# Changing a minibinder against a Hymenobacter protein

The target is the Type I restriction enzyme R protein N-terminal domain-containing protein from Hymenobacter.

Target sequence: MYTSTSRLRADLLVKSEDGTTQLIIEAKKSSRADIVGVAQVIREQVTATVSSSYFLFISTQKFWLWPPLAMEPTYEGDTATLLERYVDLTKVPLITLGGREFELLIYSWLSSIIFKPATTLLEMPGQQWLVTTGLHPLIYKGYIHLEAEVG

Starting binder sequence: MEKALKVYEETKKRLEEVYEVITEKAKKDFKKEFENNEKIFKGMMEDPEVTEKQVIEFANAMRRNMWKDYL

Here is the predicted structure of the unmutated complex.
Amino acid sequence: MYTSTSRLRADLLVKSEDGTTQLIIEAKKSSRADIVGVAQVIREQVTATVSSSYFLFISTQKFWLWPPLAMEPTYEGDTATLLERYVDLTKVPLITLGGREFELLIYSWLSSIIFKPATTLLEMPGQQWLVTTGLHPLIYKGYIHLEAEVG
Amino acid sequence: MEKALKVYEETKKRLEEVYEVITEKAKKDFKKEFENNEKIFKGMMEDPEVTEKQVIEFANAMRRNMWKDYL
């Protein structure tokens, strides 16, 4: 008799100071017509054991955010606007990045915003959604993990 | 930030070793990936909110990623 256990890994995740997983991030270079549907399938798989978490799916063009237990994303934004402060996109075009480079760019963005207070984020183009969606207080001063097991 | 710079210089040294042993075709892709990551790294170093620990983790991830991609 065989039993198997598999653990899902997220590209990035953020835990609050108390160790609770608050945000799971998947980054994919692909730009498909059905990308939101694909993101929803991935989200269901990675949040099966962490139902209280926000989920952020980032492609090179757009990103989508699901609050915990939401059936549909509640925010959609432009990825270039999100990331342009963290590298000169005229010299490092998003579509030319490999997946691992893209993940590191996202890590640099998270590293920058995780200690910024809400008042600062509200003044930053492309970042206000962190506050208005309710995500910011959950991840503020939290811990960023690369290539981490979910659960 | 002195520790982070030391870790990054060691990272560059290790990646230069990879560069020397890969195919000539792969060298162009390697150089571009290294240069992209270095531009991101420099932005992190200049951001006052980014911690030394985060910069060190970036450098370590960069080394692991490029080792996996080319070796």

Every structure and every shift in binding described here is computed, not measured.

## Trial 1: Met62 to Leu

Met62 to Leu has a predicted consequence for complex formation: a loss. In the starting design, Met62 sits on the binder's third helix and only grazes target Leu104. The variant cannot be placed reliably on the target, so contacts do not explain the result. Perhaps branched leucine fits less easily than flexible methionine. The starting design remains the running best.

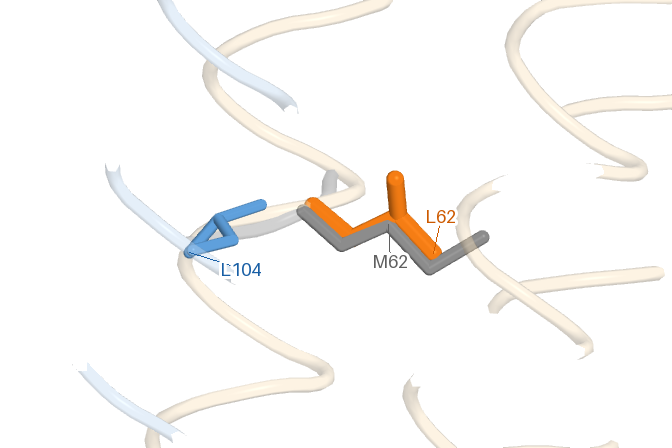
Met62 to Leu beside target Leu104, with the old side chain in gray, the new one in orange and the target in blue. These views use one predicted model apiece and draw its polar contacts as dashes; the text counts only contacts that most of the models share.

## Trial 2: Ile40 to Ala and Phe58 to Tyr

If you change Ile40 to Ala and Phe58 to Tyr, predicted binding goes down sharply. Ile40, on the binder's second helix, rests against target Val87 and Leu105, while Phe58, on the third, meets target Leu104 and Tyr107. No dependable complex emerges for the variant. Alanine removes nonpolar bulk and tyrosine adds a hydroxyl, and either could disturb this hydrophobic region. Neither is kept.

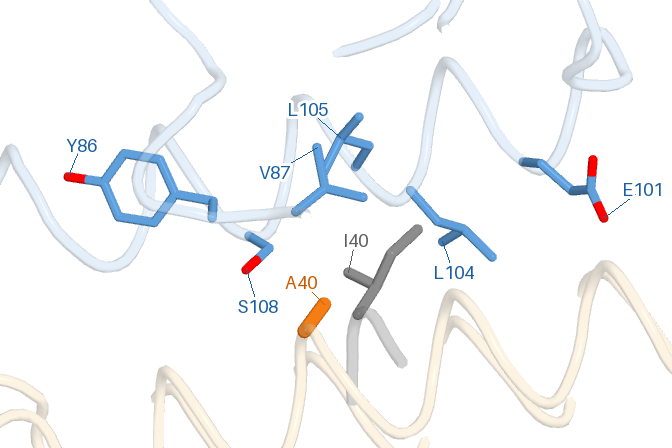
Ile40 to Ala among target residues including Val87, Leu104 and Leu105.

## Trial 3: Ile40 to Ser

What is modeled here is Ile40 to Ser, and it appears to impair binding severely. The variant's position on the target is uncertain, but this time the change at binder position 40 stands alone. A small polar serine probably cannot cover target Val87 and Leu105 as isoleucine does. Ile40 stays.

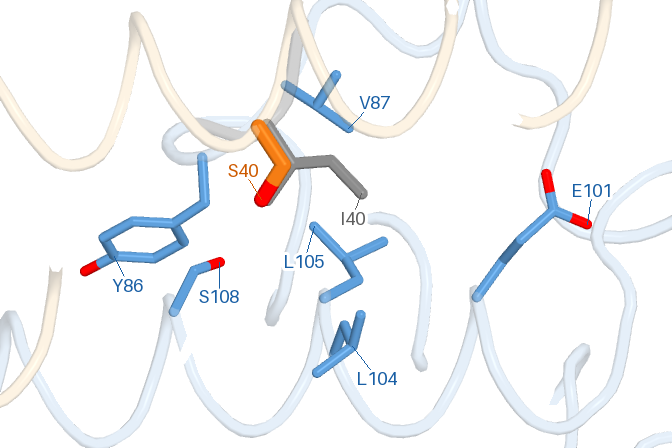
Ile40 to Ser, overlaid on the earlier design's pose, near target Val87, Leu104 and Leu105.

## Trial 4: Lys39 to Arg

For Lys39 to Arg, the computed effect on complex formation is a large loss. Lys39, on the binder's second helix, lies against target Lys91 and Val92, and the arginine variant has no trustworthy placement. Both side chains are positive, so net charge cannot account for the difference. Arginine's broader charged tip may be harder to accommodate beside the target's lysine. The change is dropped.

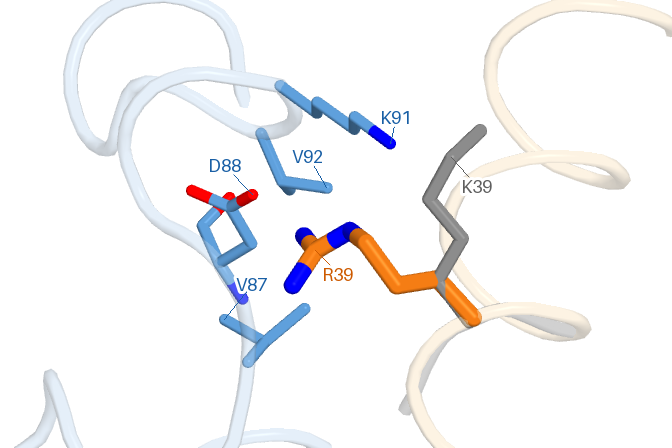
Lys39 to Arg, overlaid on the earlier design's pose, with target Val87, Asp88, Lys91 and Val92.

## Trial 5: Lys39 to Asn and Ile40 to Arg

Change Lys39 to Asn and Ile40 to Arg, and expected binding falls steeply. The modeled complex is too uncertain to supply new contacts. Asparagine offers target Lys91 and Val92 less hydrocarbon, while arginine puts a charge where isoleucine meets target Val87 and Leu105. The latter echoes the polar serine change, but the two effects cannot be separated. The starting design is still the running best.

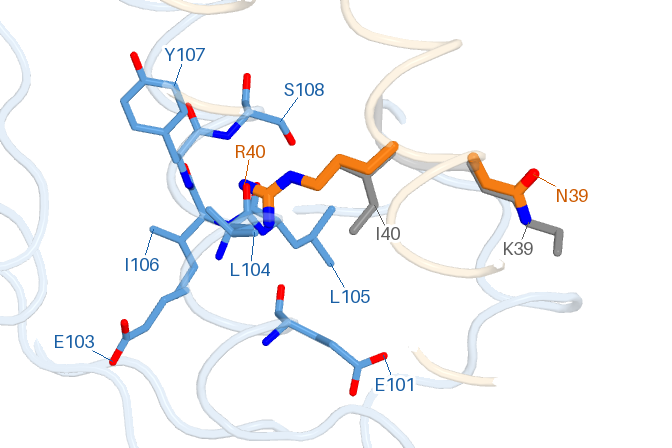
Lys39 to Asn and Ile40 to Arg, overlaid on the earlier design's pose, with target residues including Glu101, Leu104 and Leu105.

## Trial 6: Lys39 to Leu

The modeled change is Lys39 to Leu, and it appears to enhance binding greatly. Leucine touches the same target residues as lysine, Lys91 and Val92, and binder Asp47 settles against target Ser112.

With the local partners unchanged, chemistry is the likely explanation. Leucine can meet valine and the hydrocarbon stem of the target's lysine without bringing a second positive charge close. This variant becomes the running best.

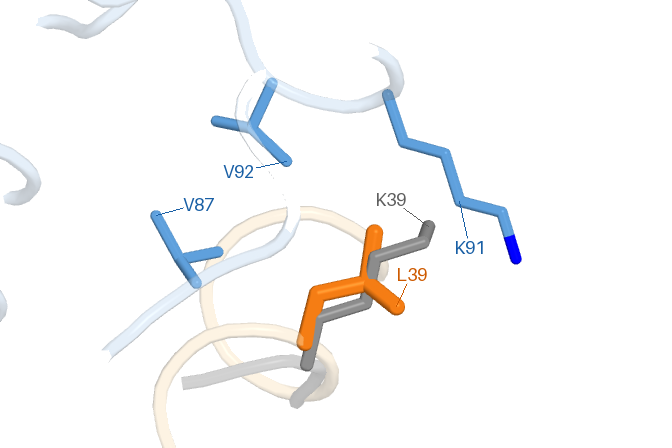
Lys39 to Leu beside target Val87, Lys91 and Val92.

## Trial 7: Glu49 to Asp

The predicted consequence of Glu49 to Asp for complex formation is a gain. In the running best, Glu49, in the loop between the binder's second and third helices, touches target Phe115 and forms a salt bridge with target Lys116. Aspartate preserves the bridge and leans on Lys116 instead of Phe115. The shorter side chain may hold the charge pair with less flexibility to lose. Asp49 joins Leu39 in the running best.

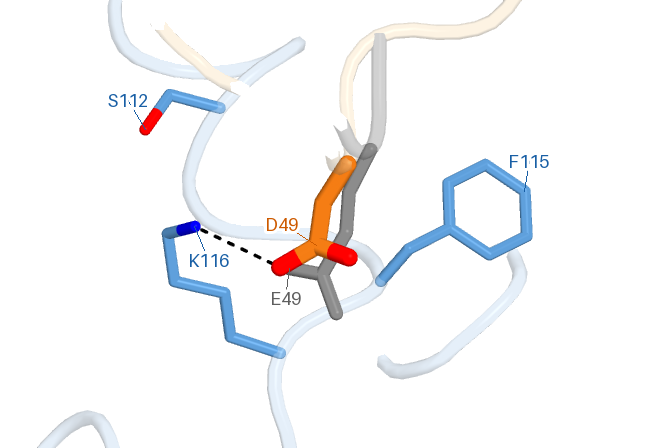
Glu49 to Asp with target Ser112, Phe115 and Lys116.

## Trial 8: Glu33 to Asp

If you change Glu33 to Asp, predicted binding stays about the same. At this site on the binder's second helix, either acid lies against target Glu101, so shortening it leaves like charges together. Binder Asn36 also loses its hydrogen bond and packing with Glu101, and binder Asp69 comes near that same negative charge. These shifts look unfavorable, yet carry no clear predicted cost. Glu33 is retained.

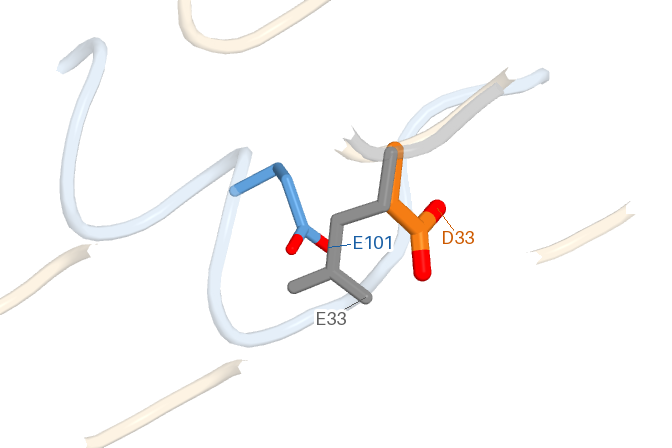
Glu33 to Asp next to target Glu101.

## Trial 9: Asn36 to Trp and Ile40 to Leu

Here Asn36 to Trp and Ile40 to Leu are modeled together, and they appear to impair binding. Asn36, on the binder's second helix, touches target Val92, Leu97 and Glu101 and hydrogen bonds to the last. Tryptophan also reaches target Val87 and Leu105, and bonds to the Glu101 backbone. Meanwhile, binder position 40 trades target Val87 for Leu104 while keeping Leu105, and binder Leu39 leaves target Val92.

The large ring may crowd its neighbors, or leucine may fit less well than isoleucine. Broader contact by one residue does not guarantee a better interface, and neither change is kept.

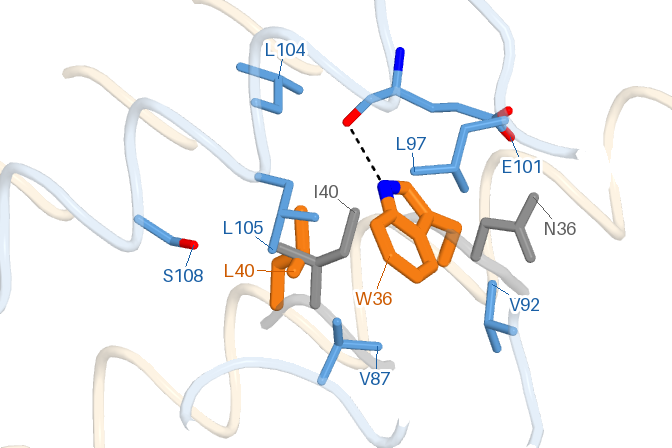
Asn36 to Trp and Ile40 to Leu among target Val87, Val92, Leu97, Glu101, Leu104 and Leu105.

## Trial 10: Asn37 to Leu and Gln54 to Asn

Asn37 to Leu with Gln54 to Asn brings a computed gain in complex formation. On the binder's second helix, Asn37 hardly reaches target Glu101 and Leu104, whereas leucine sits against both. On the third, Asn54 keeps the backbone hydrogen bond to target Tyr107, adds further hydrogen bonding and packing there, and gives up target Ser111.

Elsewhere, binder Asp49 and Val50 gain contact with target Phe115 and Ser112, respectively, while binder Asn36, Leu39 and Asp47 lose some packing. Better nonpolar coverage and a closer fit to the tyrosine are both plausible causes, and neither is isolated. Both changes enter the running best.

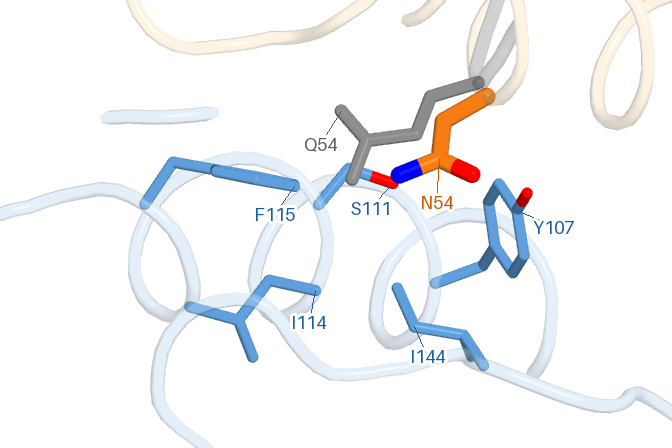
Gln54 to Asn with target residues including Tyr107, Ser111 and Phe115.

## Trial 11: Asp49 to Tyr

Change Asp49 to Tyr, and expected binding more or less stays put. Tyrosine still touches target Phe115 and Lys116 and extends to Pro117, but the salt bridges from binder positions 49 and 47 to Lys116 disappear. Added ring contact may offset the lost charge pairing. The running best keeps Asp49.

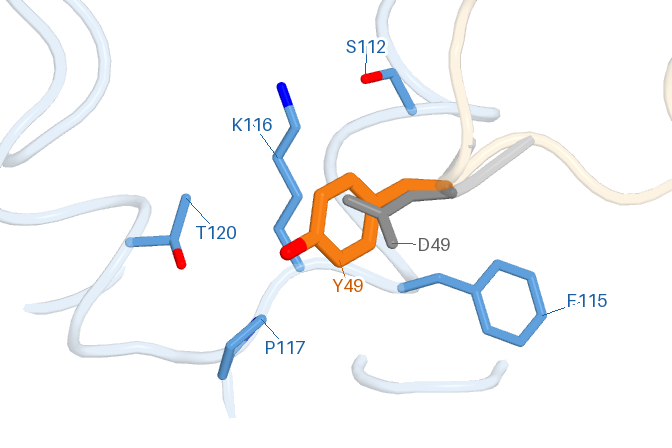
Asp49 to Tyr near target Phe115, Lys116 and Pro117.

## Trial 12: Lys32 to Ser

What is modeled in this case is Lys32 to Ser, and it appears to leave binding essentially unaffected. Neither residue makes lasting contact with the target from this spot on the binder's second helix, which probably explains the indifference. Lys32 stays.

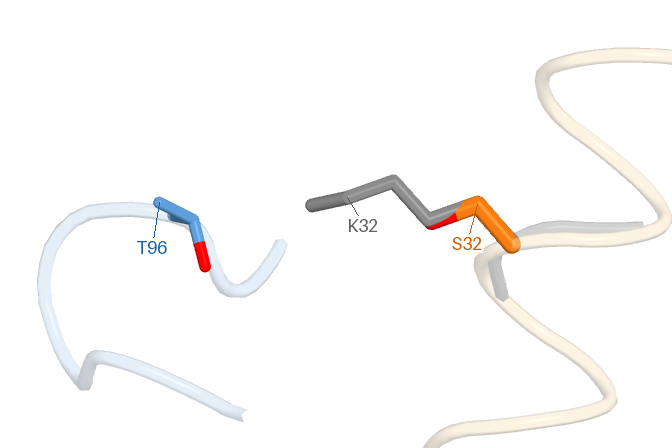
Lys32 to Ser, shown with target Thr96.

## Trial 13: Met44 to Lys

For Met44 to Lys, the predicted result is a large loss in complex formation. Met44, on the binder's second helix, lies against target Tyr107 and Ser108. Lysine still touches Ser108 and hydrogen bonds to its backbone and to target Ser111, but abandons Tyr107. Packing also shifts elsewhere, with gains at binder Leu39 and Ile40 and losses at Asn36, Asp49 and Val50.

The new hydrogen bonds probably fail to repay the lost ring contact and the cost of drawing a charge out of water. Met44 is retained.

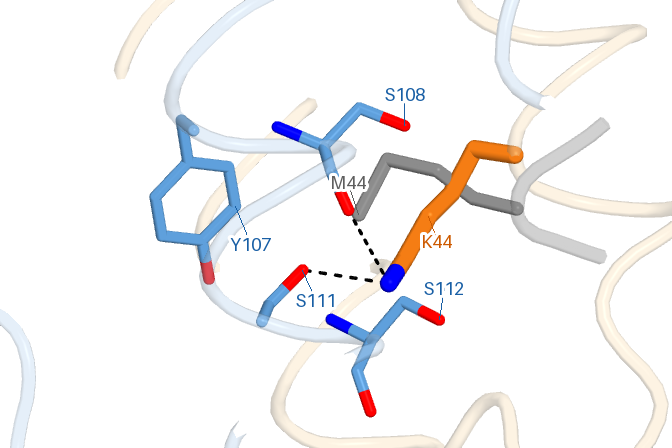
Met44 to Lys with target Tyr107, Ser108, Ser111 and Ser112.

## Trial 14: Ile40 to Lys and Thr51 to Gln

If you change Ile40 to Lys and Thr51 to Gln, computed binding drops a long way. Binder Lys40 keeps target Leu105 but loses Val87, while Gln51, in the binder's loop, touches target Phe115 as threonine does. Binder Asn36 and Leu39 part from target Leu97 and Lys91, respectively, although binder Lys53 reaches target Tyr143. Given trial 3, a charge at position 40 is the likelier cause, but glutamine may contribute. Both changes are discarded.

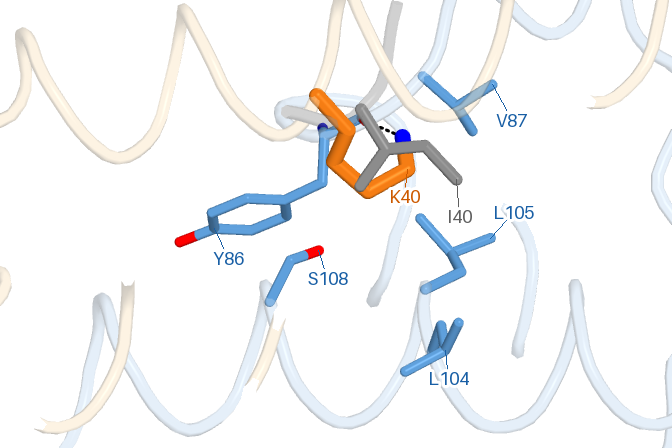
Ile40 to Lys among target residues including Val87, Leu104 and Leu105.

## Trial 15: Lys32 to Ile

When Lys32 to Ile is modeled, binding appears largely unchanged. Like lysine and serine at this binder position, isoleucine finds no consistent partner on the target. A hydrophobic side chain presumably helps only where it has a surface to cover. The change is not kept.

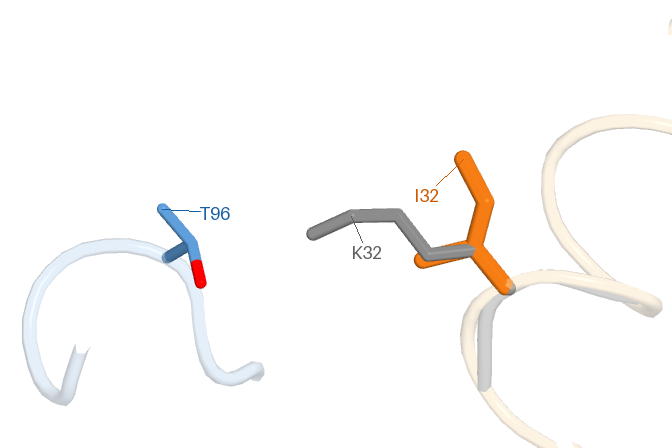
Lys32 to Ile, shown with target Thr96.

## Trial 16: Thr51 to Ser

Thr51 to Ser makes no clear difference to predicted complex formation. Serine maintains the binder loop's contact with target Phe115, and binder Asn54 picks up target Ser111. Threonine's extra methyl group thus seems dispensable, but the running best keeps Thr51.

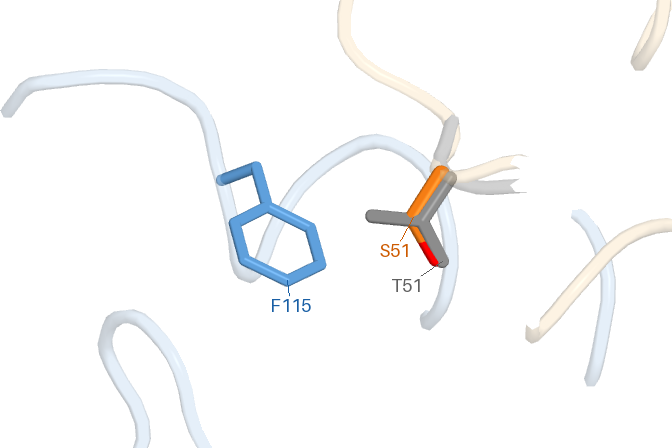
Thr51 to Ser beside target Phe115.

## The final design

The best design overall carries Lys39 to Leu, Glu49 to Asp, Asn37 to Leu and Gln54 to Asn. It is predicted to bind far better than the starting design, and its interface is modeled with confidence.

Final binder sequence: MEKALKVYEETKKRLEEVYEVITEKAKKDFKKEFENLELIFKGMMEDPDVTEKNVIEFANAMRRNMWKDYL

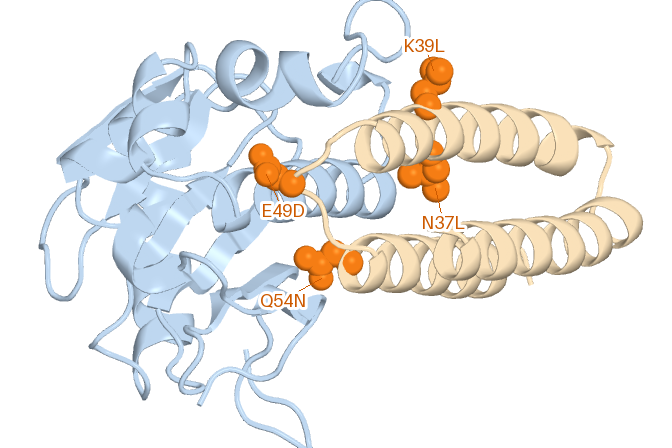
The final complex, with the target in pale blue, the binder in pale orange and side chains that differ from the start as orange spheres.

## What this target wants from a binder

The predictions favor a nonpolar center. Binder Ile40 covers target Val87 and Leu105, binder Met44 meets target Tyr107 and Ser108, and binder Leu37 and Phe58 share target Leu104. At binder position 39, beside target Lys91, leucine is strongly favored over lysine or arginine.

Around that center, they favor compact polar side chains. Binder Asn36 and Asn54 hydrogen bond to target Glu101 and Tyr107, respectively, although the benefit of Asn54 is seen only together with Leu37. Binder Asp47 and Asp49 pair with target Lys116, and binder Asp69 with target Arg100. At binder position 49, aspartate is preferred to glutamate, and tyrosine does about as well as aspartate. The binder also tolerates serine or isoleucine at 32, aspartate at 33 and serine at 51.

The predictions argue against arginine at binder position 39, serine at 40, lysine at 44 and leucine at 62. Every variant that replaces Ile40 is predicted to bind worse, though most carry a second change, so that isoleucine is best preserved.